Changes to an antibody Fv modelled against a DUF4183 protein

Target, a DUF4183 domain-containing protein from Paenibacillaceae: MPIVVPFEASRKFVTTAGQGTGSDASFSIAATSFIDDTGNSAIAFPNRYSYYLLDINGVLQLSSASTVSGNSITIPNGDTLDANIPILVEFIVN

Starting Fv (chains numbered sequentially; H: marks heavy, L: light, and target residues have no prefix): VH: QVQLVQSGAEVKKPGSSVKVSCKASGGSSFYQLDSWVRQAPGQGLEYLGYIFIFYGFTNYNEKFKGRVTITADKSTSTAYMELSSLRSEDTAVYYCAREDYDFDEKGEDEVVWGQGTMVTVSS VL: DVVMTQSPLSLPVTLGQPASISCRSSQSLVFNKGTTYLNWFQQRPGQSPRRLIYKASNRDSGVPDRFSGSGSGTDFTLKISRVEAEDVGVYYCMQDLQMQYTFGQGTKLEIK

Folding the sequences together gives this model.
């Protein structure tokens, strides 16, 4: 019997703030506005994951600074960011 | 102060591929966007695609559907653009452009351009 | 994709006179509460492009104050208050709001 080692996989999604819609507390970016690890437009965020990390311009954000649904990430006041600021969402899945 | 140096001119036959390099010197930005633009003789500028060098992901102009590939080597601050299945209309000067996306200061960093690489596709 | 349309495509100007170039985008270039993602580039004969204006109206470092950008939403203008011989070249508008960056077709500025 092979020994199965538990693993976590990283799923990375990158976009820019300018791809978001809405304002203030409702500012959000659809998953389909992200490019995934394969370089293709994403269809959806992972349905199941242990946690996610949000990076805005190279700075990790507290988990309380955003919320994720299967179709979007909401980043309150993300509409104050420069539109070309890179936004990375990394999901840790197992 | 940052300078971009591109690889030299190339002459290619139809159906082959070309790979142009773009090396940054004098700069050390961690978050760089490398964009590629071409200009056919007597024509305007045409966008090809980009790579976020730190993140290692790309986005391509749909016009070039499957023919363009952009890669980077973070350790040498060098980006590469490869265009396959070359046609005579791909004859152009190919430029790289580099931006820093460090927005700690409110404002824009400069966009720096390479010197251009002439690619000639002829039979 | 965002289509960028320039006019005129050819612009003969007498030295010392003003010049004006228009650019129109197929979509608004305004993000959030007013920041506009429109750039102007200059390409002198035989040279790489050089950015003149970013965010519609801000001059890049080292750009003479005779260059100015203005506009809102979808309509933009680059003005040169007094054309000098060194201003000969092709001028491009470019949008960087949508990640598929797009250029206008260019305006060739010529003396006389």
């Amino acid at each position: 019997m092979p020994i199965v080692v538990p693993f976590e996989a990283s799923r990375k999604f990158v976009t820019t703030a300018g791809q978001g819609t809405g304002s203030d507390a409702s500012f959000s970016i659809a998953a389909t506005s992200f490019i995934d690890d394969t370089g293709n437009s994403a269809i959806a965020f992972p349905n199941r994951y242990s946690y996610y990390l949000l990076d805005i311009n190279g700075v990790l954000q507290l988990s309380s600074a955003s919320t994720v649904s299967g179709n979007s990430i909401t980043i309150p006041n993300g509409d104050t960011l420069d539109a070309n600021i890179p936004i990375l969402v990394e999901f840790i899945v197992n | 102060q940052v300078q971009l140096v591109q690889s030299g001119a190339e002459v290619k036959k139809p159906g082959s591929s070309v790979k142009v390099s773009c090396k940054a010197s004098g700069g050390s930005s961690f978050y760089q966007l490398d964009s590629w633009v071409r200009q056919a003789p007597g024509q305007g500028l045409e966008y090809l695609g980009y790579i976020f060098i730190f993140y290692g992901f790309t986005n391509y102009n749909e016009k070039f559907k499957g023919r363009v590939t952009i890669t980077a080597d973070k350790s040498t601050s060098t980006a590469y653009m490869e265009l396959s299945s070359l046609r005579s209309e791909d004859t152009a000067v190919y430029y790289c452009a580099r931006e820093d996306y460090d927005f700690d200061e409110k404002g824009e960093d400069e966009v720096v351009w390479g010197q251009g690489t002439m690619v000639t596709v002829s039979s | 994709d965002v289509v960028m349309t320039q006019s005129p495509l050819s612009l003969p100007v007498t030295l010392g006179q003003p010049a004006s170039i228009s650019c129109r985008s197929s979509q608004s270039l305004v993000f959030n509460k007013g920041t506009t993602y429109l750039n102007w580039f200059q390409q002198r004969p035989g040279q790489s492009p050089r950015r003149l204006i970013y965010k519609a109206s801000n001059r890049d470092s080292g750009v003479p104050d005779r260059f100015s950008g203005s506009g809102s939403g979808t309509d933009f203008t680059l003005k040169i208050s007094r054309v000098e011989a060194e201003d000969v070249g092709v001028y491009y508008c470019m949008q960087d709001l949508q990640m598929q960056y797009t250029f206008g077709q260019g305006t060739k500025l010529e003396i006389k």

All structures and outcomes here were computed rather than measured, so every statement about binding is a prediction.

1. H:F57E was disfavored by the calculation, and the starting design remained the parent sequence. In CDR-H2, the phenylalanine had rested against V14 and I35, whereas the mutant could not be placed reliably. A carboxylate probably suited these nonpolar side chains poorly.

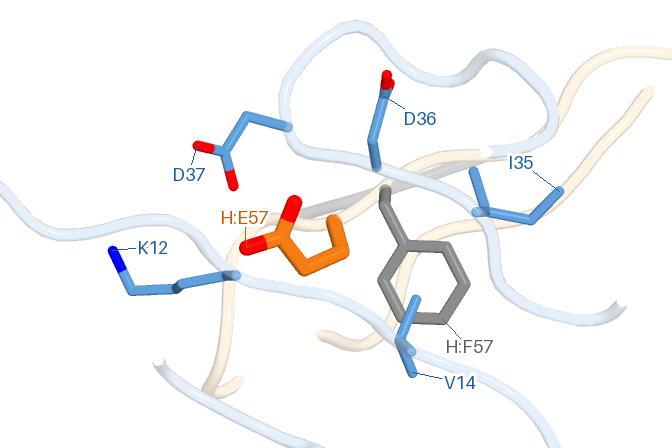
H:F57E near V14 and I35, with the old side chain gray, the new one orange and target residues blue. These views use one predicted model apiece and draw its polar contacts as dashes; only those that persist from model to model count as bonds in the text.

2. H:Y31R with L:Y37K was strongly disfavored. H:Y31 in CDR-H1 had lain against N57 and G58, hydrogen bonding to the G58 backbone. L:Y37 in CDR-L1 had touched D82 and A83, bonding to the A83 backbone. With flexible cations replacing both rings, no dependable binding geometry emerged, and neither change could be blamed individually.

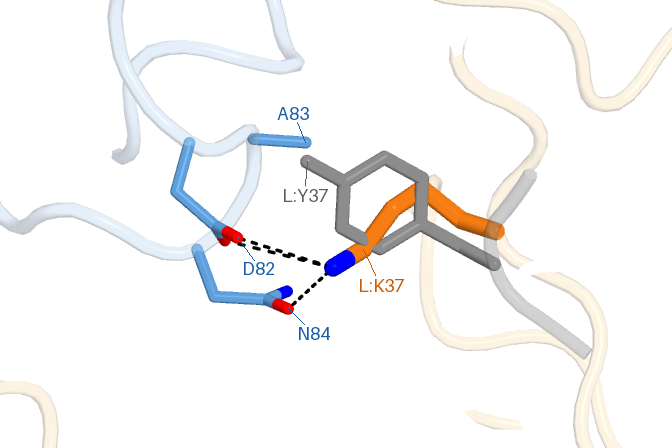
L:Y37K beside D82, A83 and N84.

3. H:D102T with H:D109G, both in CDR-H3, made little difference and was not kept. Either residue at H:102 only grazed N57, and H:109 had no lasting target contact. Elsewhere, H:Y31 lost its hold on G58 and H:Y101 left N84, suggesting that those contacts contributed little.

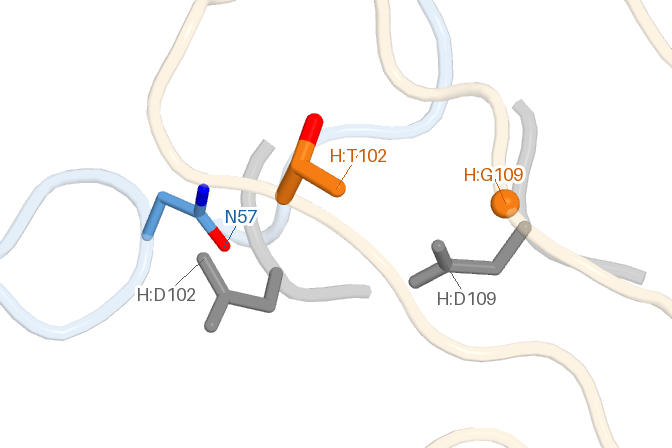
H:D102T and H:D109G, shown with N57.

4. L:M99L left the prediction about level, so methionine stayed. Both side chains reached from CDR-L3 to T16 and Q19. Leucine, similarly sized and nonpolar, apparently served as well as methionine there.

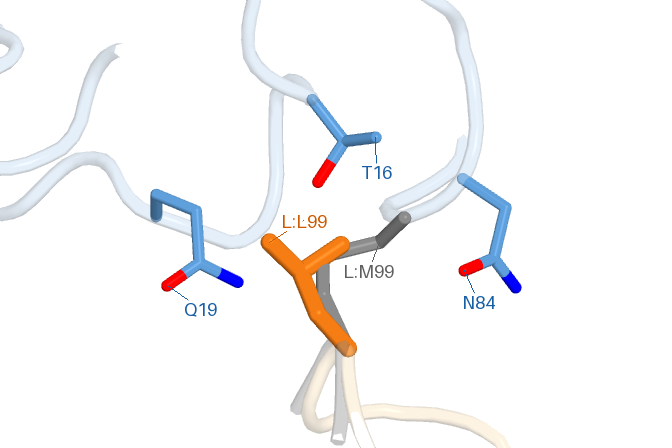
L:M99L beside T16, Q19 and N84.

5. The calculation strongly disfavored L:F31I. This CDR-L1 phenylalanine had nestled among A17, G18, F27 and A83, but the mutant's position on the target was uncertain. Hydrophobicity alone seemed insufficient: a flat ring can lie closely over small residues in a way that branched isoleucine cannot.

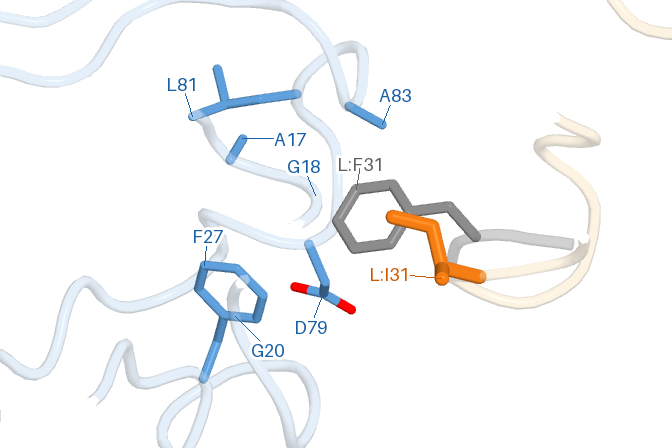
L:F31I laid onto the parent's pose, among A17, G18, F27 and A83.

6. H:T58Q combined with L:F31I was also heavily disfavored. H:T58 in CDR-H2 had only brushed I35, and the mutant again lacked a reliable placement. Losing the light-chain ring could account for the result, leaving the effect of glutamine unknown.

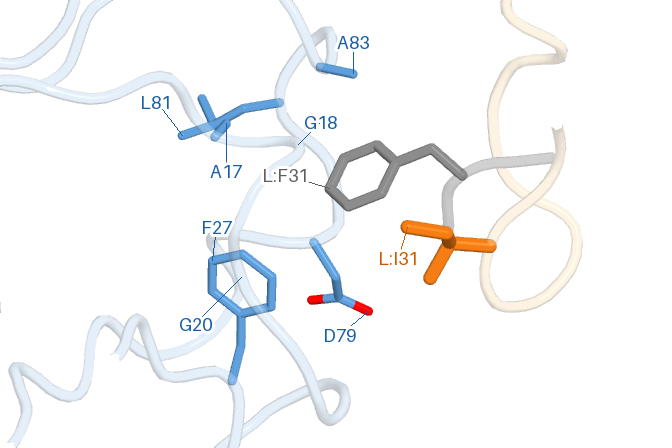
L:F31I from the double mutant, overlaid on the parent's pose near A17, G18, F27 and A83.

7. L:Y37R was disfavored by a wide margin. Tyrosine had supplied packing against D82 and A83 plus a bond to the A83 backbone. Arginine could in principle pair with D82, yet no convincing complex was found. Opposite charge was apparently no substitute for the tyrosine's shape and hydrogen bonding.

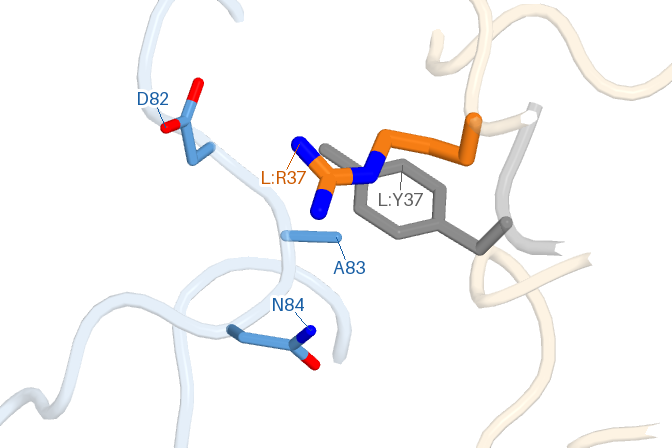
L:Y37R beside D82, A83 and N84.

8. H:F52W with H:F57M came out roughly even and was not adopted. In CDR-H2, tryptophan kept the contact with P86 but not T16, while methionine kept V14 but not I35. Set against the glutamate of mutant 1, this suggested that H:57 needed nonpolar character more than a ring, although the paired changes could have offset each other.

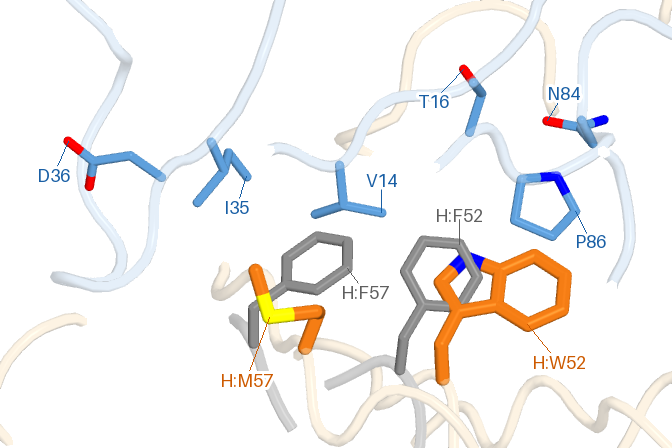
H:F52W and H:F57M near V14, T16, I35 and P86.

9. H:F103M with L:F31Y was neither favored nor disfavored, and the parent sequence stood. In CDR-H3, methionine added I56 and V59 to the existing N57 contact. L:Y31 stayed against G18 and A83 and bonded to the A17 backbone, but no longer met F27. Elsewhere, H:Y31 lost G58 and L:N32 lost its bond to the D79 backbone. Unlike isoleucine, tyrosine preserved a ring at L:31, which probably explained its tolerance.

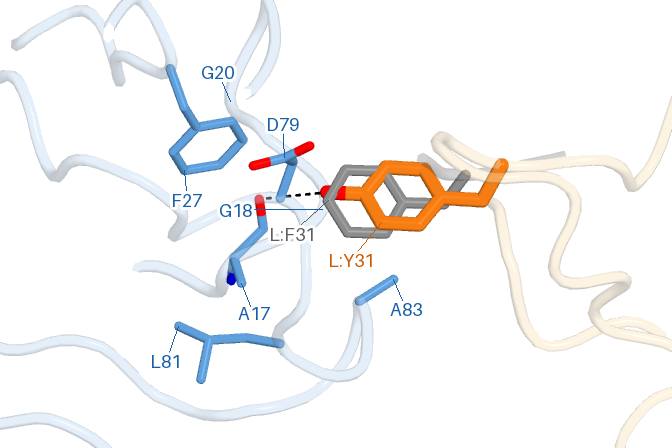
L:F31Y among A17, G18, F27 and A83.

10. The calculation sharply disfavored L:Y37G. Glycine removed the side chain that had covered D82 and A83, and the mutant could not be positioned with confidence. Since no charge was added this time, loss of the tyrosine itself was the likeliest common cause behind the lysine, arginine and glycine results.

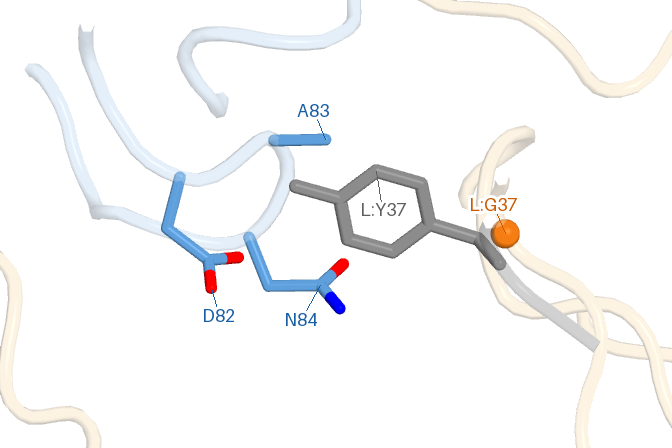
L:Y37G beside D82, A83 and N84.

11. H:Y101S was essentially neutral and was not retained. The CDR-H3 tyrosine had leaned on N84, while the small serine made no persistent contact. This ring seemed to offer little net benefit.

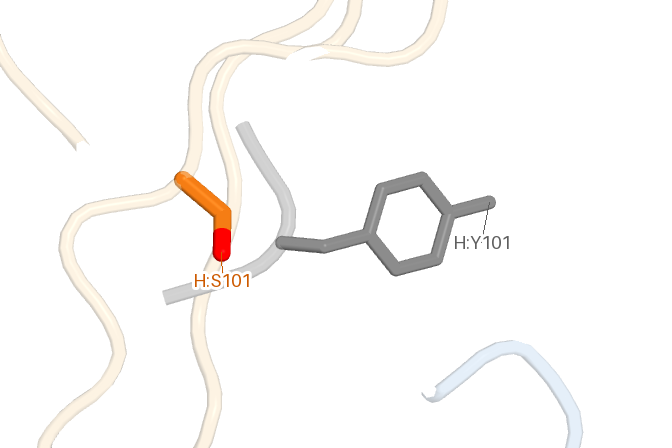
H:Y101S, with the parent binder laid onto the new pose and no target residue close enough to draw.

12. H:E108A had no appreciable effect, so glutamate stayed. Neither residue engaged the target steadily from this CDR-H3 position. The bond from H:Y31 to the G58 backbone disappeared again without evident cost.

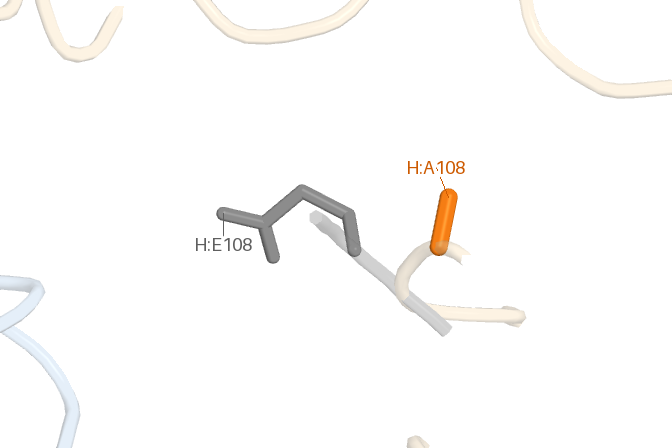
H:E108A, with the parent binder overlaid on the new pose and no target residue nearby.

13. H:F103Q finished about level with the parent sequence and was set aside. Glutamine gave up the ring's contact with N57, and H:Y31 lost G58. Meanwhile, L:F31 and L:K33 gained packing against D79, and L:N32 exchanged a bond to the D79 backbone for one to that of G22. These gains and losses may have balanced.

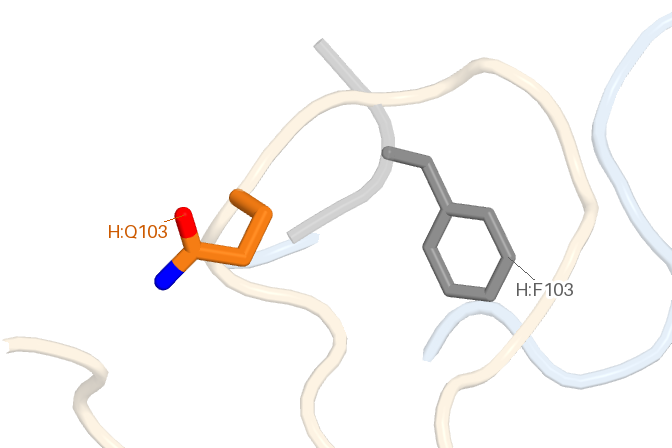
H:F103Q, with the parent binder placed on the new pose and no target residue in range.

14. H:Y31N with H:T58A was favored by the calculation and became the parent sequence. Asparagine replaced the tyrosine's contacts at N57 and G58 with a hydrogen bond to N57. Alanine, like threonine, only skimmed I35, and H:F103 lost its N57 contact. A compact amide may have suited this polar target loop, but neither change was tested alone, so the credit could not be assigned.

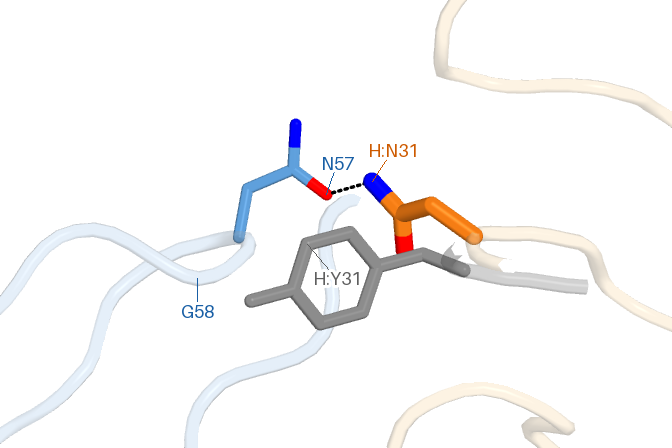
H:Y31N beside N57 and G58.

15. The calculation favored H:Y101L over the new parent sequence, and it too was carried forward. Where tyrosine had touched N84, leucine packed against P86 and bonded to N57 through its own backbone. H:Y55 gained a bond to the D55 backbone, while the backbone of L:D96 lost one to N84. Serine had brought no gain, albeit in the earlier parent, so the benefit plausibly came from a nonpolar fit against proline rather than simple removal of the ring.

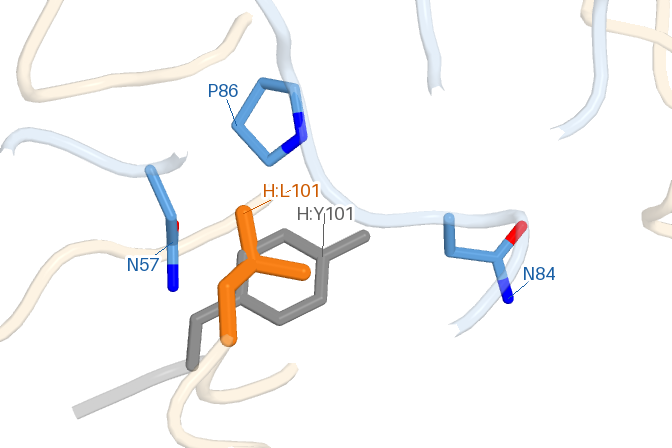
H:Y101L near N57, N84 and P86.

16. H:F54Y with H:Y55P was disfavored. In CDR-H2, H:Y55 had packed against D55, G58, P86 and L88, hydrogen bonding to D55 and to the backbones of D55, N57 and G58. Proline kept only L88. H:54 left G58 and scarcely reached L88, while L:K33 gained packing against D79. Losing the tyrosine's network was the likely cause, although proline may also have distorted the loop and the two changes were not separated.

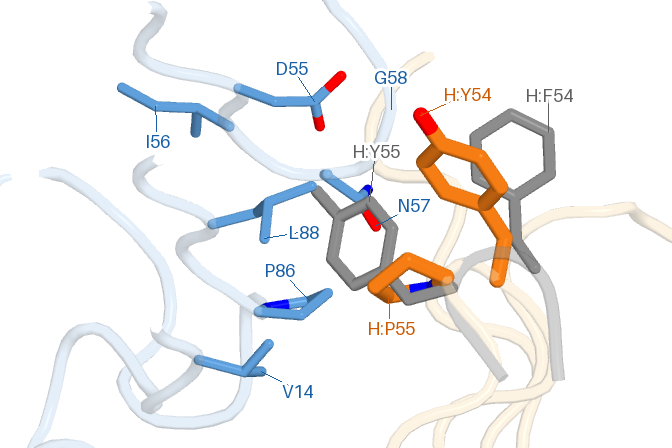
H:F54Y and H:Y55P near D55, N57, G58, P86 and L88.

17. H:F103Y with H:E105I left the outcome much the same and was not kept. In this parent sequence, H:F103 lay against D82 and I85, whereas tyrosine met N57 and I85. H:105, also in CDR-H3, had no sustained contact as either glutamate or isoleucine.

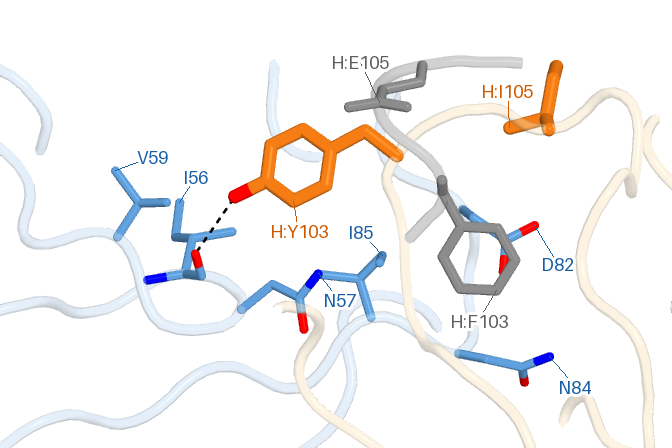
H:F103Y and H:E105I, shown with N57, D82 and I85.

18. H:F103Y alone was likewise neutral, and phenylalanine stayed. Both rings rested on D82 and I85, and the added hydroxyl found no hydrogen-bond partner on the target. This implied that H:E105I had also done little.

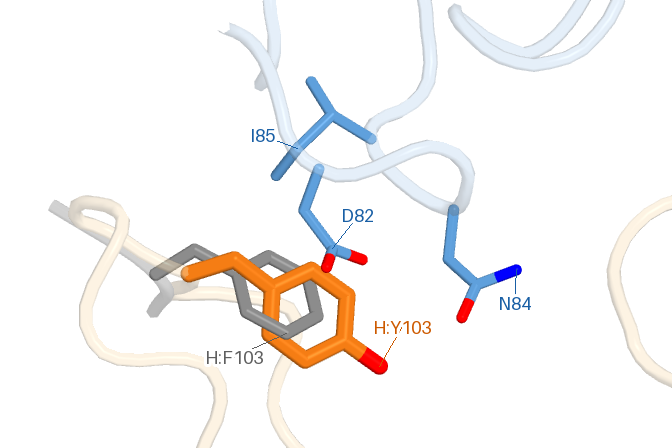
H:F103Y beside D82, N84 and I85.

The best design overall carried H:Y31N, H:T58A and H:Y101L. The calculation strongly favored it over the start, with moderate confidence in the modelled interface.

Final sequence: VH: QVQLVQSGAEVKKPGSSVKVSCKASGGSSFNQLDSWVRQAPGQGLEYLGYIFIFYGFANYNEKFKGRVTITADKSTSTAYMELSSLRSEDTAVYYCAREDLDFDEKGEDEVVWGQGTMVTVSS VL: DVVMTQSPLSLPVTLGQPASISCRSSQSLVFNKGTTYLNWFQQRPGQSPRRLIYKASNRDSGVPDRFSGSGSGTDFTLKISRVEAEDVGVYYCMQDLQMQYTFGQGTKLEIK

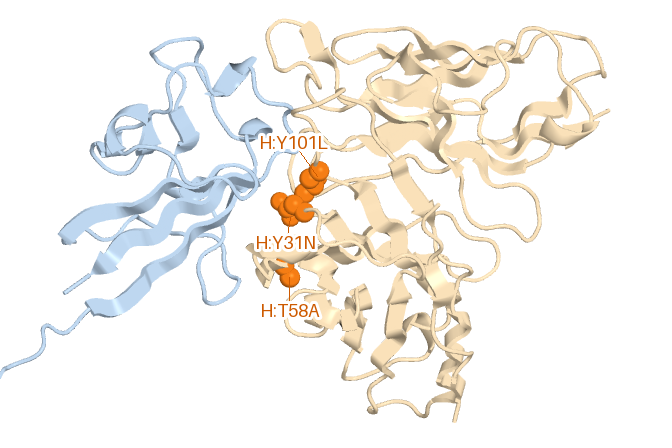
The final complex, with the target pale blue, the binder pale orange and side chains that differ from the start as orange spheres.

Against this target, the predictions favored an aromatic ring at L:31 over G18 and A83, and tyrosine at L:37 against D82 and A83. In the heavy chain they favored a nonpolar side chain at H:57 near V14 and leucine at H:101 against P86. Paired changes also supported keeping the hydrogen-bonding H:Y55 and adopting H:N31 together with H:A58. The model further placed L:K33 in salt bridges with D24 and D79, L:K55 in one with D82, and L:D96 and L:Y101 in hydrogen bonds with N84, although none of these was varied.

H:52, H:103 and L:99 tolerated the replacements tried, and removing acidic residues from the periphery of CDR-H3 brought no predicted gain. The changes to avoid were isoleucine at L:31, a cation or glycine at L:37, glutamate at H:57 and, probably, proline at H:55.